Antibody design against ribosome-binding factor A

The target is ribosome-binding factor A from Candidatus Doudnabacteria.

Target sequence: MSRRTDRVSSLLKQEAGRFLQGMELGAMVTVSKVETSEDLRHAKASITILPSDELTEKMVLAKIAESLYEIQGSINRKLAMKVVPRVAFVVDYSQAYVSRISKLLKQSHEDKDAV

Starting antibody Fv: VH: EVKLEESGGGLVQPGGSMKLSCAASGFTFSDYQMDWVRQSPEKGLEWVAEIRSKPKNYAIHYAESVKGRFTVSRDDSKSSVYLQMNSLRAEDTGIYYCSGNSYYYWGQGTLVTVSA VL: QVVLTQSPGIMSASPGEKVTITCSASSSVNNMYWFQQKPGTSPKLWIYSTSNLASGVPARFRGSGSGTSYSLTISRMEAEDAATYYCQQSLYYPKTFGGGTKLEIK

Computed backbone of the complex, before any changes:
Amino acid sequence: MSRRTDRVSSLLKQEAGRFLQGMELGAMVTVSKVETSEDLRHAKASITILPSDELTEKMVLAKIAESLYEIQGSINRKLAMKVVPRVAFVVDYSQAYVSRISKLLKQSHEDKDAV
Amino acid sequence: EVKLEESGGGLVQPGGSMKLSCAASGFTFSDYQMDWVRQSPEKGLEWVAEIRSKPKNYAIHYAESVKGRFTVSRDDSKSSVYLQMNSLRAEDTGIYYCSGNSYYYWGQGTLVTVSA
Amino acid sequence: QVVLTQSPGIMSASPGEKVTITCSASSSVNNMYWFQQKPGTSPKLWIYSTSNLASGVPARFRGSGSGTSYSLTISRMEAEDAATYYCQQSLYYPKTFGGGTKLEIK
């Protein structure tokens, strides 16, 4: 990955994450990584969903799909670029990342002073 | 139509072993996690084991009360999930259900009685 | 592990009454499942992810809550709603169920 695609990926991760936090998704959703194509036309945003049961995952993906035009519009307005990558969302099934998110969720509900 | 059918329950002595089977039909089995849940008058509903789907790398989790004694497995080619139960105790007595798609589908249950 | 405490353990309601069943978690969770069970049958998924009705569940049912406090509400009790209701969390292992609330019709 070039330095330019890395910078774009970081910006997309930040903006997509911010937008998803404002949505009423009924689950904890975090953007774990963004992978941007070399031509900057496409990006894959990997998300983690907690709890990770299949019904919750299906519900979250459906809500994201319903709002995808708005999500992409928000990203386009925030990135001062002539060509902004089209973002697609996929679920991240990494065991290590799921474990970290479970810990953060517990801390968020029981003690808001950390993380 | 989705159907889950448990089998293999019955009477067993303490310390004995038993294998439960659950045959599934009517959905793409390999895409869905499967759980074993048991029910008794004393403890109500109790989660026993989970085996995740292929996209989740078939990850397995057990209730603490059964770790080391029970083994969950699945065979996607037969659309089946299994529970091998060893070193059975009286407190393992109950109706054992298999459940799929995050508890959306349930079988009818199979009775396991552990008694001398 | 997360202990789920349901209240009340048993209750009766007349047709048309509003019914509320509560589920209290010993630690914060981010959603709750609810199951209905009638004698001699398997549990049925009733509400998933706190507030979503499973297929075929009447619109008089509502789920709500966050953190440690969750509820199942029936806006107007009907005779067919008499059953035992269980809450369940799957965020933390081991997955745990509540002890159940037996709802009877008066």

Every structure here, and every conclusion about binding, comes from computational prediction rather than measurement.

The first variant changes H:asparagine 101 to leucine, L:valine 29 to alanine and L:leucine 91 to valine, and is predicted to hurt binding. (H: and L: mark the antibody's heavy and light chains, each numbered sequentially; target residues have no prefix.) In the starting design, L:Leu91 in CDR-L3 rests against Leu50 and Pro51, H:Asn101 grazes Glu54 and Leu55, and L:Val29 has no consistent contact. The variant cannot be placed reliably on the target. A shorter side chain at L:91 may weaken a hydrophobic contact, but the mutations cannot be judged separately. The starting design remains the current lead.

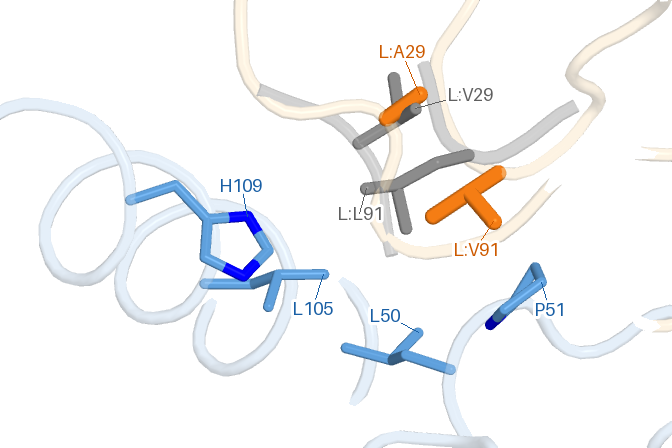
L:leucine 91 to valine and L:valine 29 to alanine, laid onto the earlier pose near Leu50, Pro51, Leu105 and His109, with old side chains gray, new ones orange and target residues blue. Dashes in these pictures mark polar contacts in a single prediction; the text counts only contacts that most of the models share.

Versus the current lead, the H:glutamine 33 to methionine variant is predicted to be the stronger binder. This CDR-H1 residue keeps its backbone hydrogen bond to Glu54 and now lies against Asp53 as well as Glu54. The pose shifts: H:Ser102 gains a hydrogen bond to Glu54 and L:Asn31 one to the Gly26 backbone, while L:Tyr33 loses its packing against Asp53. The benefit may owe as much to this resettling as to methionine itself. This variant becomes the current lead.

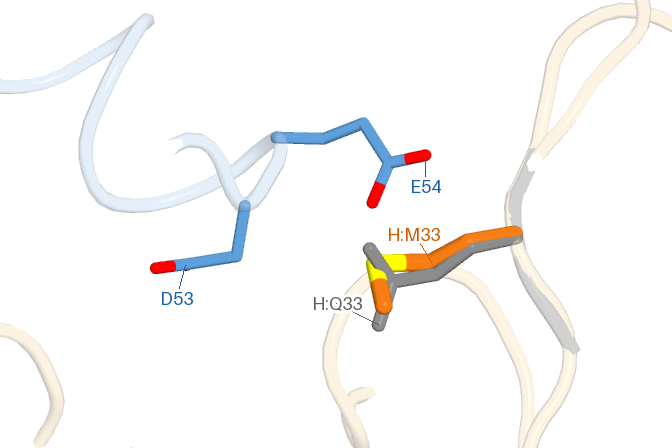
H:glutamine 33 to methionine beside Asp53 and Glu54, with the old binder laid onto the new pose.

With H:arginine 52 to leucine, H:serine 102 to arginine and L:tyrosine 93 to leucine, predicted affinity falls sharply, and no dependable pose emerges. H:Arg52 in CDR-H2 had hydrogen-bonded to both the side chain and backbone of Ser52, which a leucine side chain cannot do. H:Ser102 in CDR-H3 had nestled against Asp53 and Leu55, hydrogen-bonding to Glu54 and the Leu55 backbone, where arginine may be too large. L:Tyr93 had no regular partner. Either heavy-chain mutation could explain the loss, and none of the three is kept.

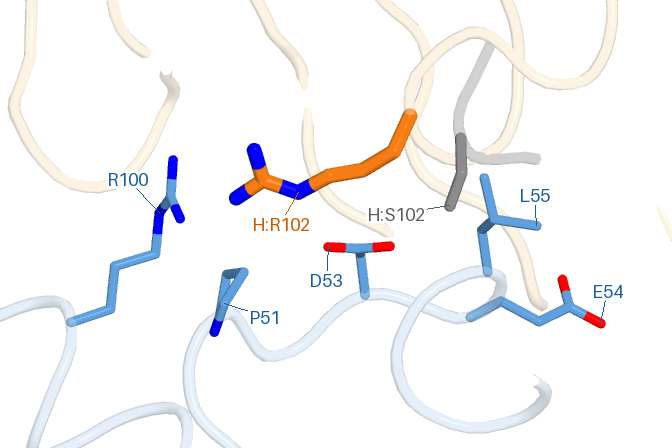
H:serine 102 to arginine, with Pro51, Asp53, Glu54, Leu55 and Arg100.

Following L:leucine 91 to aspartate, the antibody is expected to bind far more weakly. Its position on the target becomes uncertain. Leucine had covered the nonpolar side chains of Leu50 and Pro51, and placing a carboxylate there would probably strip water from a charge without offering it a partner. The current lead keeps leucine.

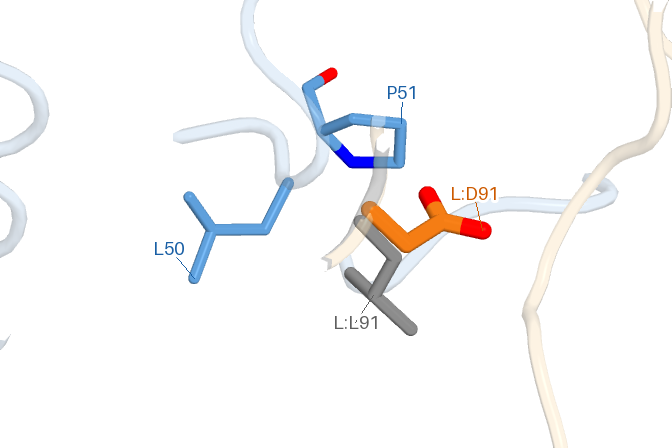
L:leucine 91 to aspartate, laid onto the earlier pose beside Leu50 and Pro51.

Changing L:asparagine 30 to isoleucine seems, in the model, to help binding. This CDR-L1 asparagine touched Ala27 and hydrogen-bonded to the Leu50 backbone. Isoleucine gives up that bond but contacts Ala27, Leu50 and Pro51 together. Hydrophobic coverage of this patch appears to be worth more, even though L:Leu91 loses contact with Leu50 and H:Ser102 loses a hydrogen bond to Glu54. The mutation is carried forward.

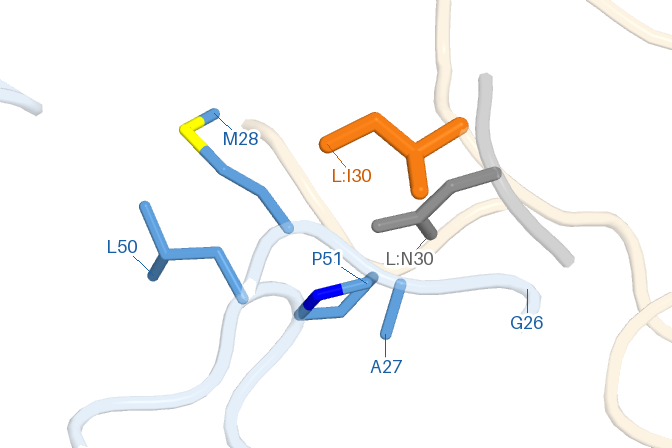
L:asparagine 30 to isoleucine, with Gly26, Ala27, Met28, Leu50 and Pro51.

A variant combining H:proline 55 to asparagine, L:valine 29 to aspartate and L:tyrosine 93 to arginine is predicted to be a much weaker binder than the current lead. H:Pro55 had leaned on the target's Tyr93, while L:Val29 brushed Pro51 and L:Tyr93 brushed Leu105 and Glu110. No trustworthy complex is found. Losing proline may loosen CDR-H2, and aspartate may disturb CDR-L1, but the cause is unresolved. The variant is dropped.

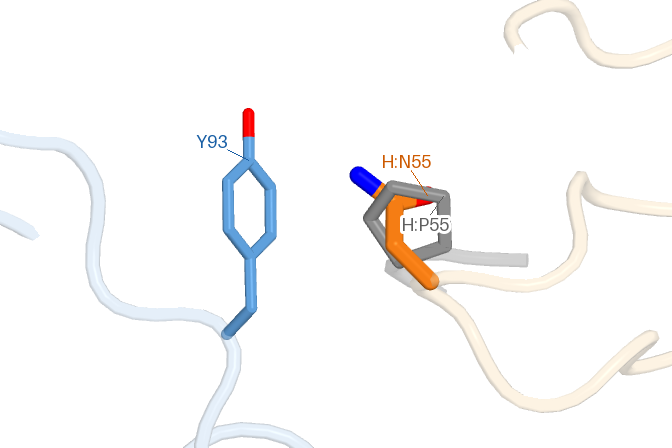
H:proline 55 to asparagine, laid onto the earlier pose beside the target's Tyr93.

For H:tyrosine 32 to valine, predicted affinity stays about level. The CDR-H1 tyrosine lay against Glu54, which the smaller valine only just reaches. This suggests that the ring's contact contributes little: a residue can sit at an interface without carrying it. The current lead is unchanged.

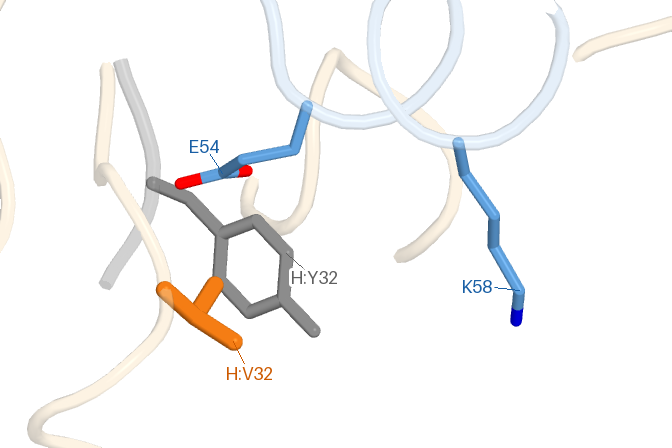
H:tyrosine 32 to valine, with Glu54 and Lys58.

After H:serine 102 to tryptophan, the modelled binding is far weaker. Serine had fitted against Asp53 and Leu55, hydrogen-bonding to Asp53 and to the backbone of Glu54 and Leu55. Tryptophan leaves the complex without a credible pose. A small hydroxyl can approach backbone groups closely, whereas an indole ring probably has no room here. Serine stays.

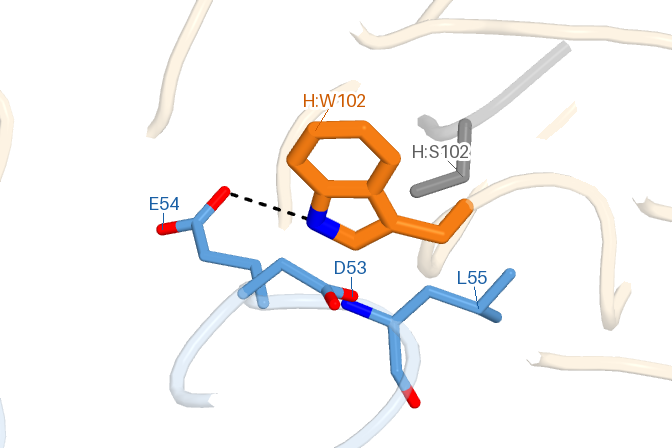
H:serine 102 to tryptophan, with Asp53, Glu54 and Leu55.

Mutating L:asparagine 31 to tryptophan is predicted to hurt binding badly. The CDR-L1 asparagine had touched Pro51 while linking the Gly26 backbone and Thr56 through hydrogen bonds. The variant cannot be docked with any assurance, plausibly because the large ring both crowds the site and fails to reproduce the amide's bonds. It is set aside.

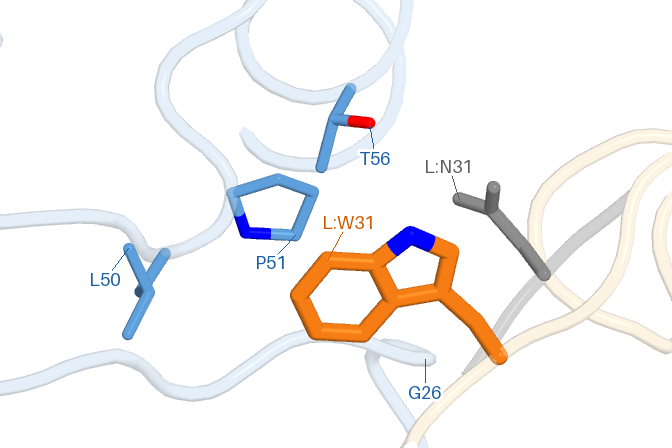
L:asparagine 31 to tryptophan, with Gly26, Leu50, Pro51 and Thr56.

Against the current lead, the H:methionine 33 to asparagine variant is computed to be the stronger binder. Asparagine gives up methionine's contact with Asp53 but retains the packing and backbone hydrogen bond with Glu54. The pose shifts again, giving H:Ser102 further hydrogen bonds to Glu54 and the L:Ser90 backbone one to Tyr97. The shorter residue may let neighboring loops settle more favorably, and the Asp53 contact appears dispensable at this position. This is the new current lead.

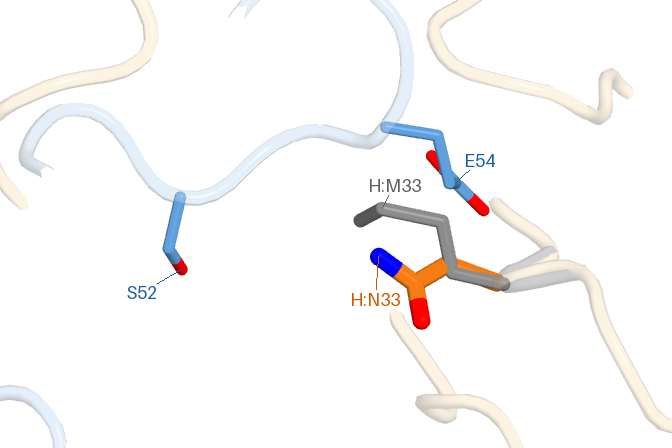
H:methionine 33 to asparagine beside Ser52 and Glu54, with the old binder laid onto the new pose.

With H:serine 102 to leucine, predicted affinity drops steeply. Serine by now has hydrogen bonds along Asp53, Glu54 and Leu55, and replacing it leaves the binding geometry unresolved. Leucine might look like a good partner for Leu55, but it adds bulk and removes the hydroxyl, probably leaving polar groups unsatisfied. The mutation is discarded.

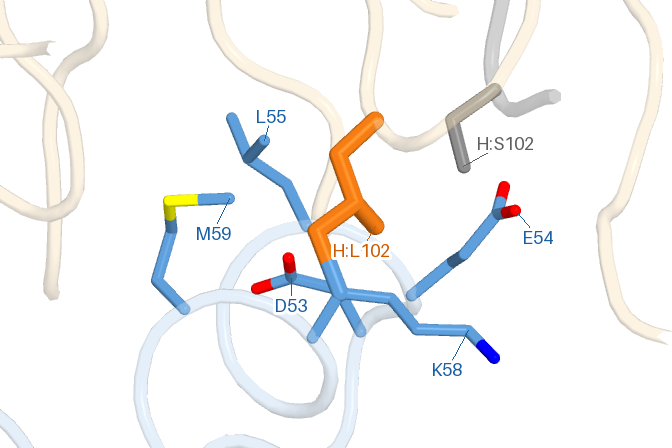
H:serine 102 to leucine, with Asp53, Glu54, Leu55, Lys58 and Met59.

Following H:lysine 56 to methionine, the antibody is predicted to bind much more weakly, with no convincing pose. This CDR-H2 lysine had formed a salt bridge with Glu57, hydrogen-bonded to the Ser52 backbone and lain against the target's Tyr93. Methionine is similarly long and flexible but uncharged, so the positive, hydrogen-bonding tip is probably what matters. The current lead retains lysine.

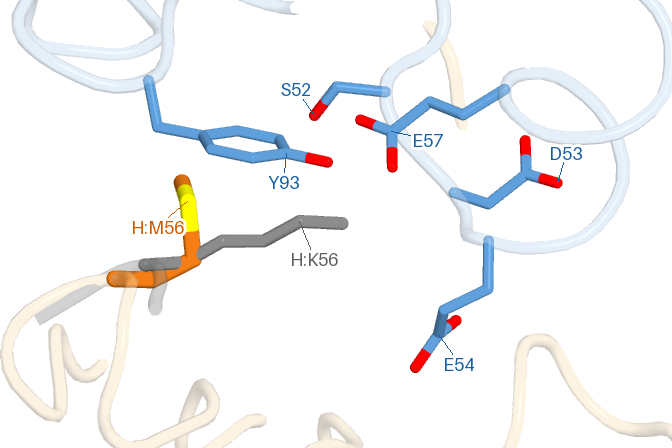
H:lysine 56 to methionine, laid onto the earlier pose near the target's Ser52, Asp53, Glu54, Glu57 and Tyr93.

Changing L:leucine 91 to phenylalanine appears in the prediction to hurt binding. Leucine contacted Leu50, Pro51 and Ile101, and its backbone hydrogen-bonded to Tyr97. Phenylalanine keeps Leu50 and reaches Met28 but loses the rest. L:Ile30 also comes away from Leu50 and Pro51, and L:Tyr33 loses its packing against Asp53. Being hydrophobic seems insufficient here, since the ring's shape apparently disturbs its neighbors. Leucine is retained.

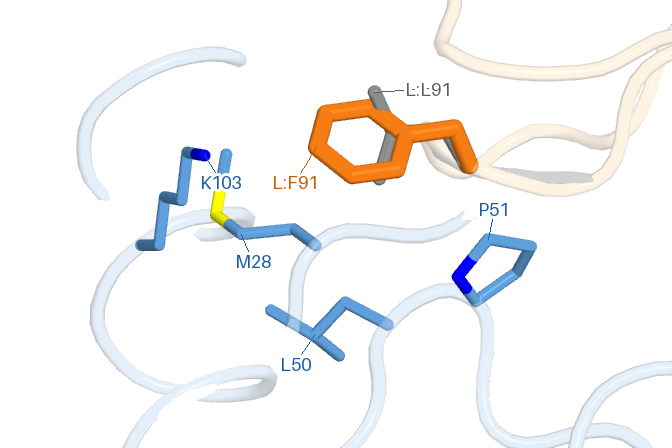
L:leucine 91 to phenylalanine near Met28, Leu50, Pro51 and Lys103, with the old binder laid onto the new pose.

Versus the current lead, the L:asparagine 31 to isoleucine variant is expected to be the weaker binder. Isoleucine touches Pro51 and Thr56 but cannot make the hydrogen bonds to Gly26 and Thr56. L:Tyr33 loses its packing against Asp53 and Leu55, and L:Ser90 its bond to Tyr97. The same substitution was favored next door at L:30, but this position seems to need polar chemistry. It is not adopted.

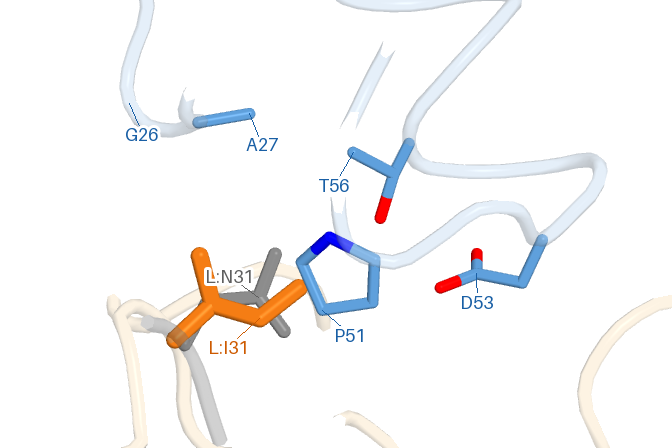
L:asparagine 31 to isoleucine, with Gly26, Ala27, Pro51, Asp53 and Thr56.

For H:asparagine 33 to arginine, computed affinity goes far down. Asparagine had sat against Glu54 with a backbone hydrogen bond to it, and the variant yields no reliable placement. Arginine might be expected to suit an acidic neighbor, but it is probably too bulky for this close approach, and charge attraction helps only where the side chain fits. Asparagine stays.

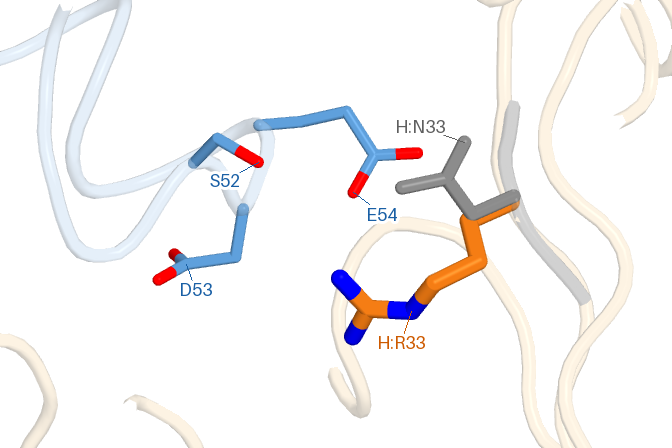
H:asparagine 33 to arginine, laid onto the earlier pose beside Ser52, Asp53 and Glu54.

After H:lysine 56 to arginine, H:asparagine 101 to tyrosine and L:tyrosine 93 to methionine, the antibody is predicted to bind more strongly. H:Arg56 preserves the Glu57 salt bridge and the contact with the target's Tyr93, trading the Ser52 backbone bond for a hydrogen bond to that tyrosine. H:Tyr101 in CDR-H3 rests on Glu54 and Leu55, which asparagine only skimmed. L:Met93 keeps the contact with Tyr97 and adds a backbone hydrogen bond to it as L:Ser90 loses its own. H:Asn33 also gains a bond to Glu54. Any of these mutations could contribute, and all three enter the current lead together.

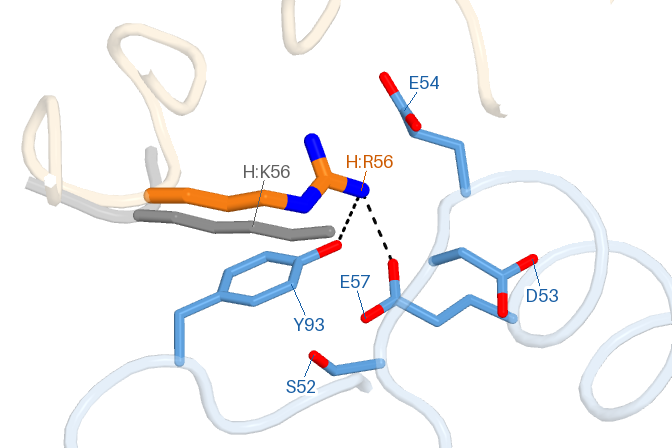
H:lysine 56 to arginine, with the target's Ser52, Asp53, Glu54, Glu57 and Tyr93.

Mutating H:serine 102 to tyrosine is modelled as severely hurting binding. Serine's close fit against Asp53, Glu54 and Leu55 gives way to an uncertain pose. Tyrosine has a hydroxyl too, but carries it beyond a ring, presumably too far out to make the same hydrogen bonds. The current lead stands.

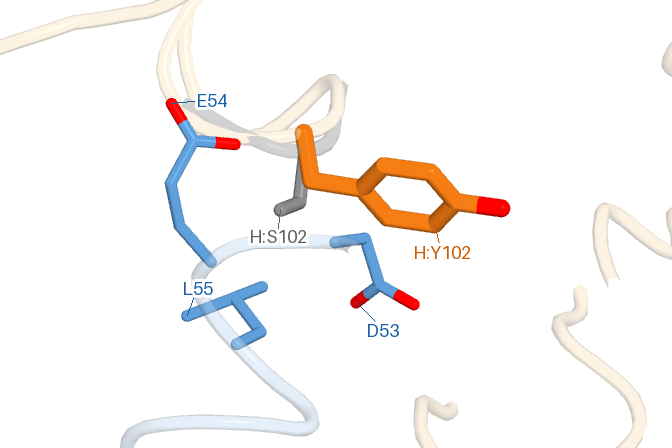
H:serine 102 to tyrosine, laid onto the earlier pose beside Asp53, Glu54 and Leu55.

Compared with the current lead, a variant with H:asparagine 33 to serine, H:serine 102 to threonine and L:serine 49 to aspartate is predicted to be a far weaker binder. H:Ser33 keeps the hydrogen bonds to Glu54 but not the packing. H:Thr102 keeps most of serine's contacts, losing the bond from its own backbone to Glu54. L:Asp49 in CDR-L2 still hydrogen-bonds to Thr56 and touches Met59, and now presses against Thr56 too. As the pose shifts, H:His61 meets Tyr97 and L:Tyr33 bonds to Thr56, but L:Ile30 leaves Leu50 and Pro51, and H:Arg56 loses its bond to the target's Tyr93. These contacts do not fully explain so large a loss or single out a mutation. The variant is not kept.

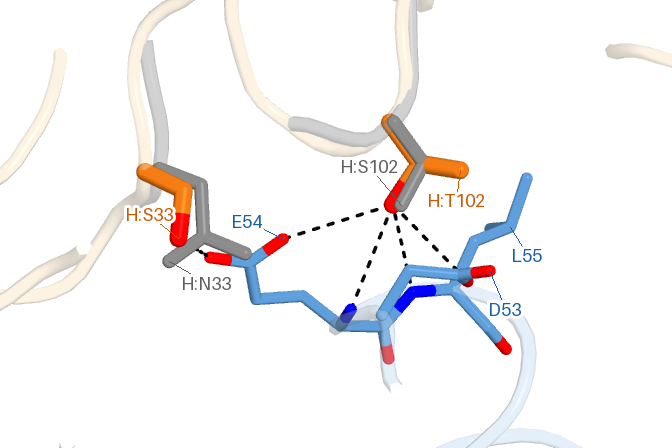
H:serine 102 to threonine and H:asparagine 33 to serine near Asp53, Glu54 and Leu55, with the old binder laid onto the new pose.

The best design overall carries H:Asn33, H:Arg56, H:Tyr101, L:Ile30 and L:Met93. It is predicted to bind far better than the starting antibody, and its interface is modelled with confidence.

Final sequence: VH: EVKLEESGGGLVQPGGSMKLSCAASGFTFSDYNMDWVRQSPEKGLEWVAEIRSKPRNYAIHYAESVKGRFTVSRDDSKSSVYLQMNSLRAEDTGIYYCSGYSYYYWGQGTLVTVSA VL: QVVLTQSPGIMSASPGEKVTITCSASSSVINMYWFQQKPGTSPKLWIYSTSNLASGVPARFRGSGSGTSYSLTISRMEAEDAATYYCQQSLYMPKTFGGGTKLEIK

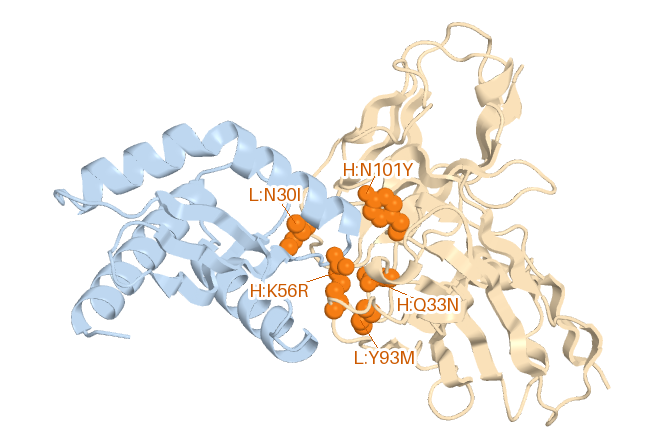
The whole final complex, with the target pale blue, the binder pale orange and side chains that differ from the start as orange spheres.

The predictions favor a binder that closely follows the target from Leu50 to Glu57. At Asp53, Glu54 and Leu55, they favor compact hydrogen-bonding residues, serine at H:102 and asparagine at H:33, with H:Tyr101, H:Tyr104, L:Tyr33 and L:Tyr48 around Leu55. The nonpolar patch of Ala27, Leu50 and Pro51 suits aliphatic side chains, isoleucine at L:30 and leucine at L:91. Beside it, L:31 is best left as asparagine, linking Gly26 and Thr56. Glu57 calls for a positive charge at H:56, either lysine or arginine. The best design also retains H:Arg52 at Ser52 and brings CDR-L3 against Tyr97, Ile101 and Leu104, though the value of those contacts is not isolated.

The predictions disfavor bulk at H:102, arginine at H:33, an uncharged methionine at H:56, large or purely hydrophobic replacements at L:31, and a negative charge or aromatic ring at L:91.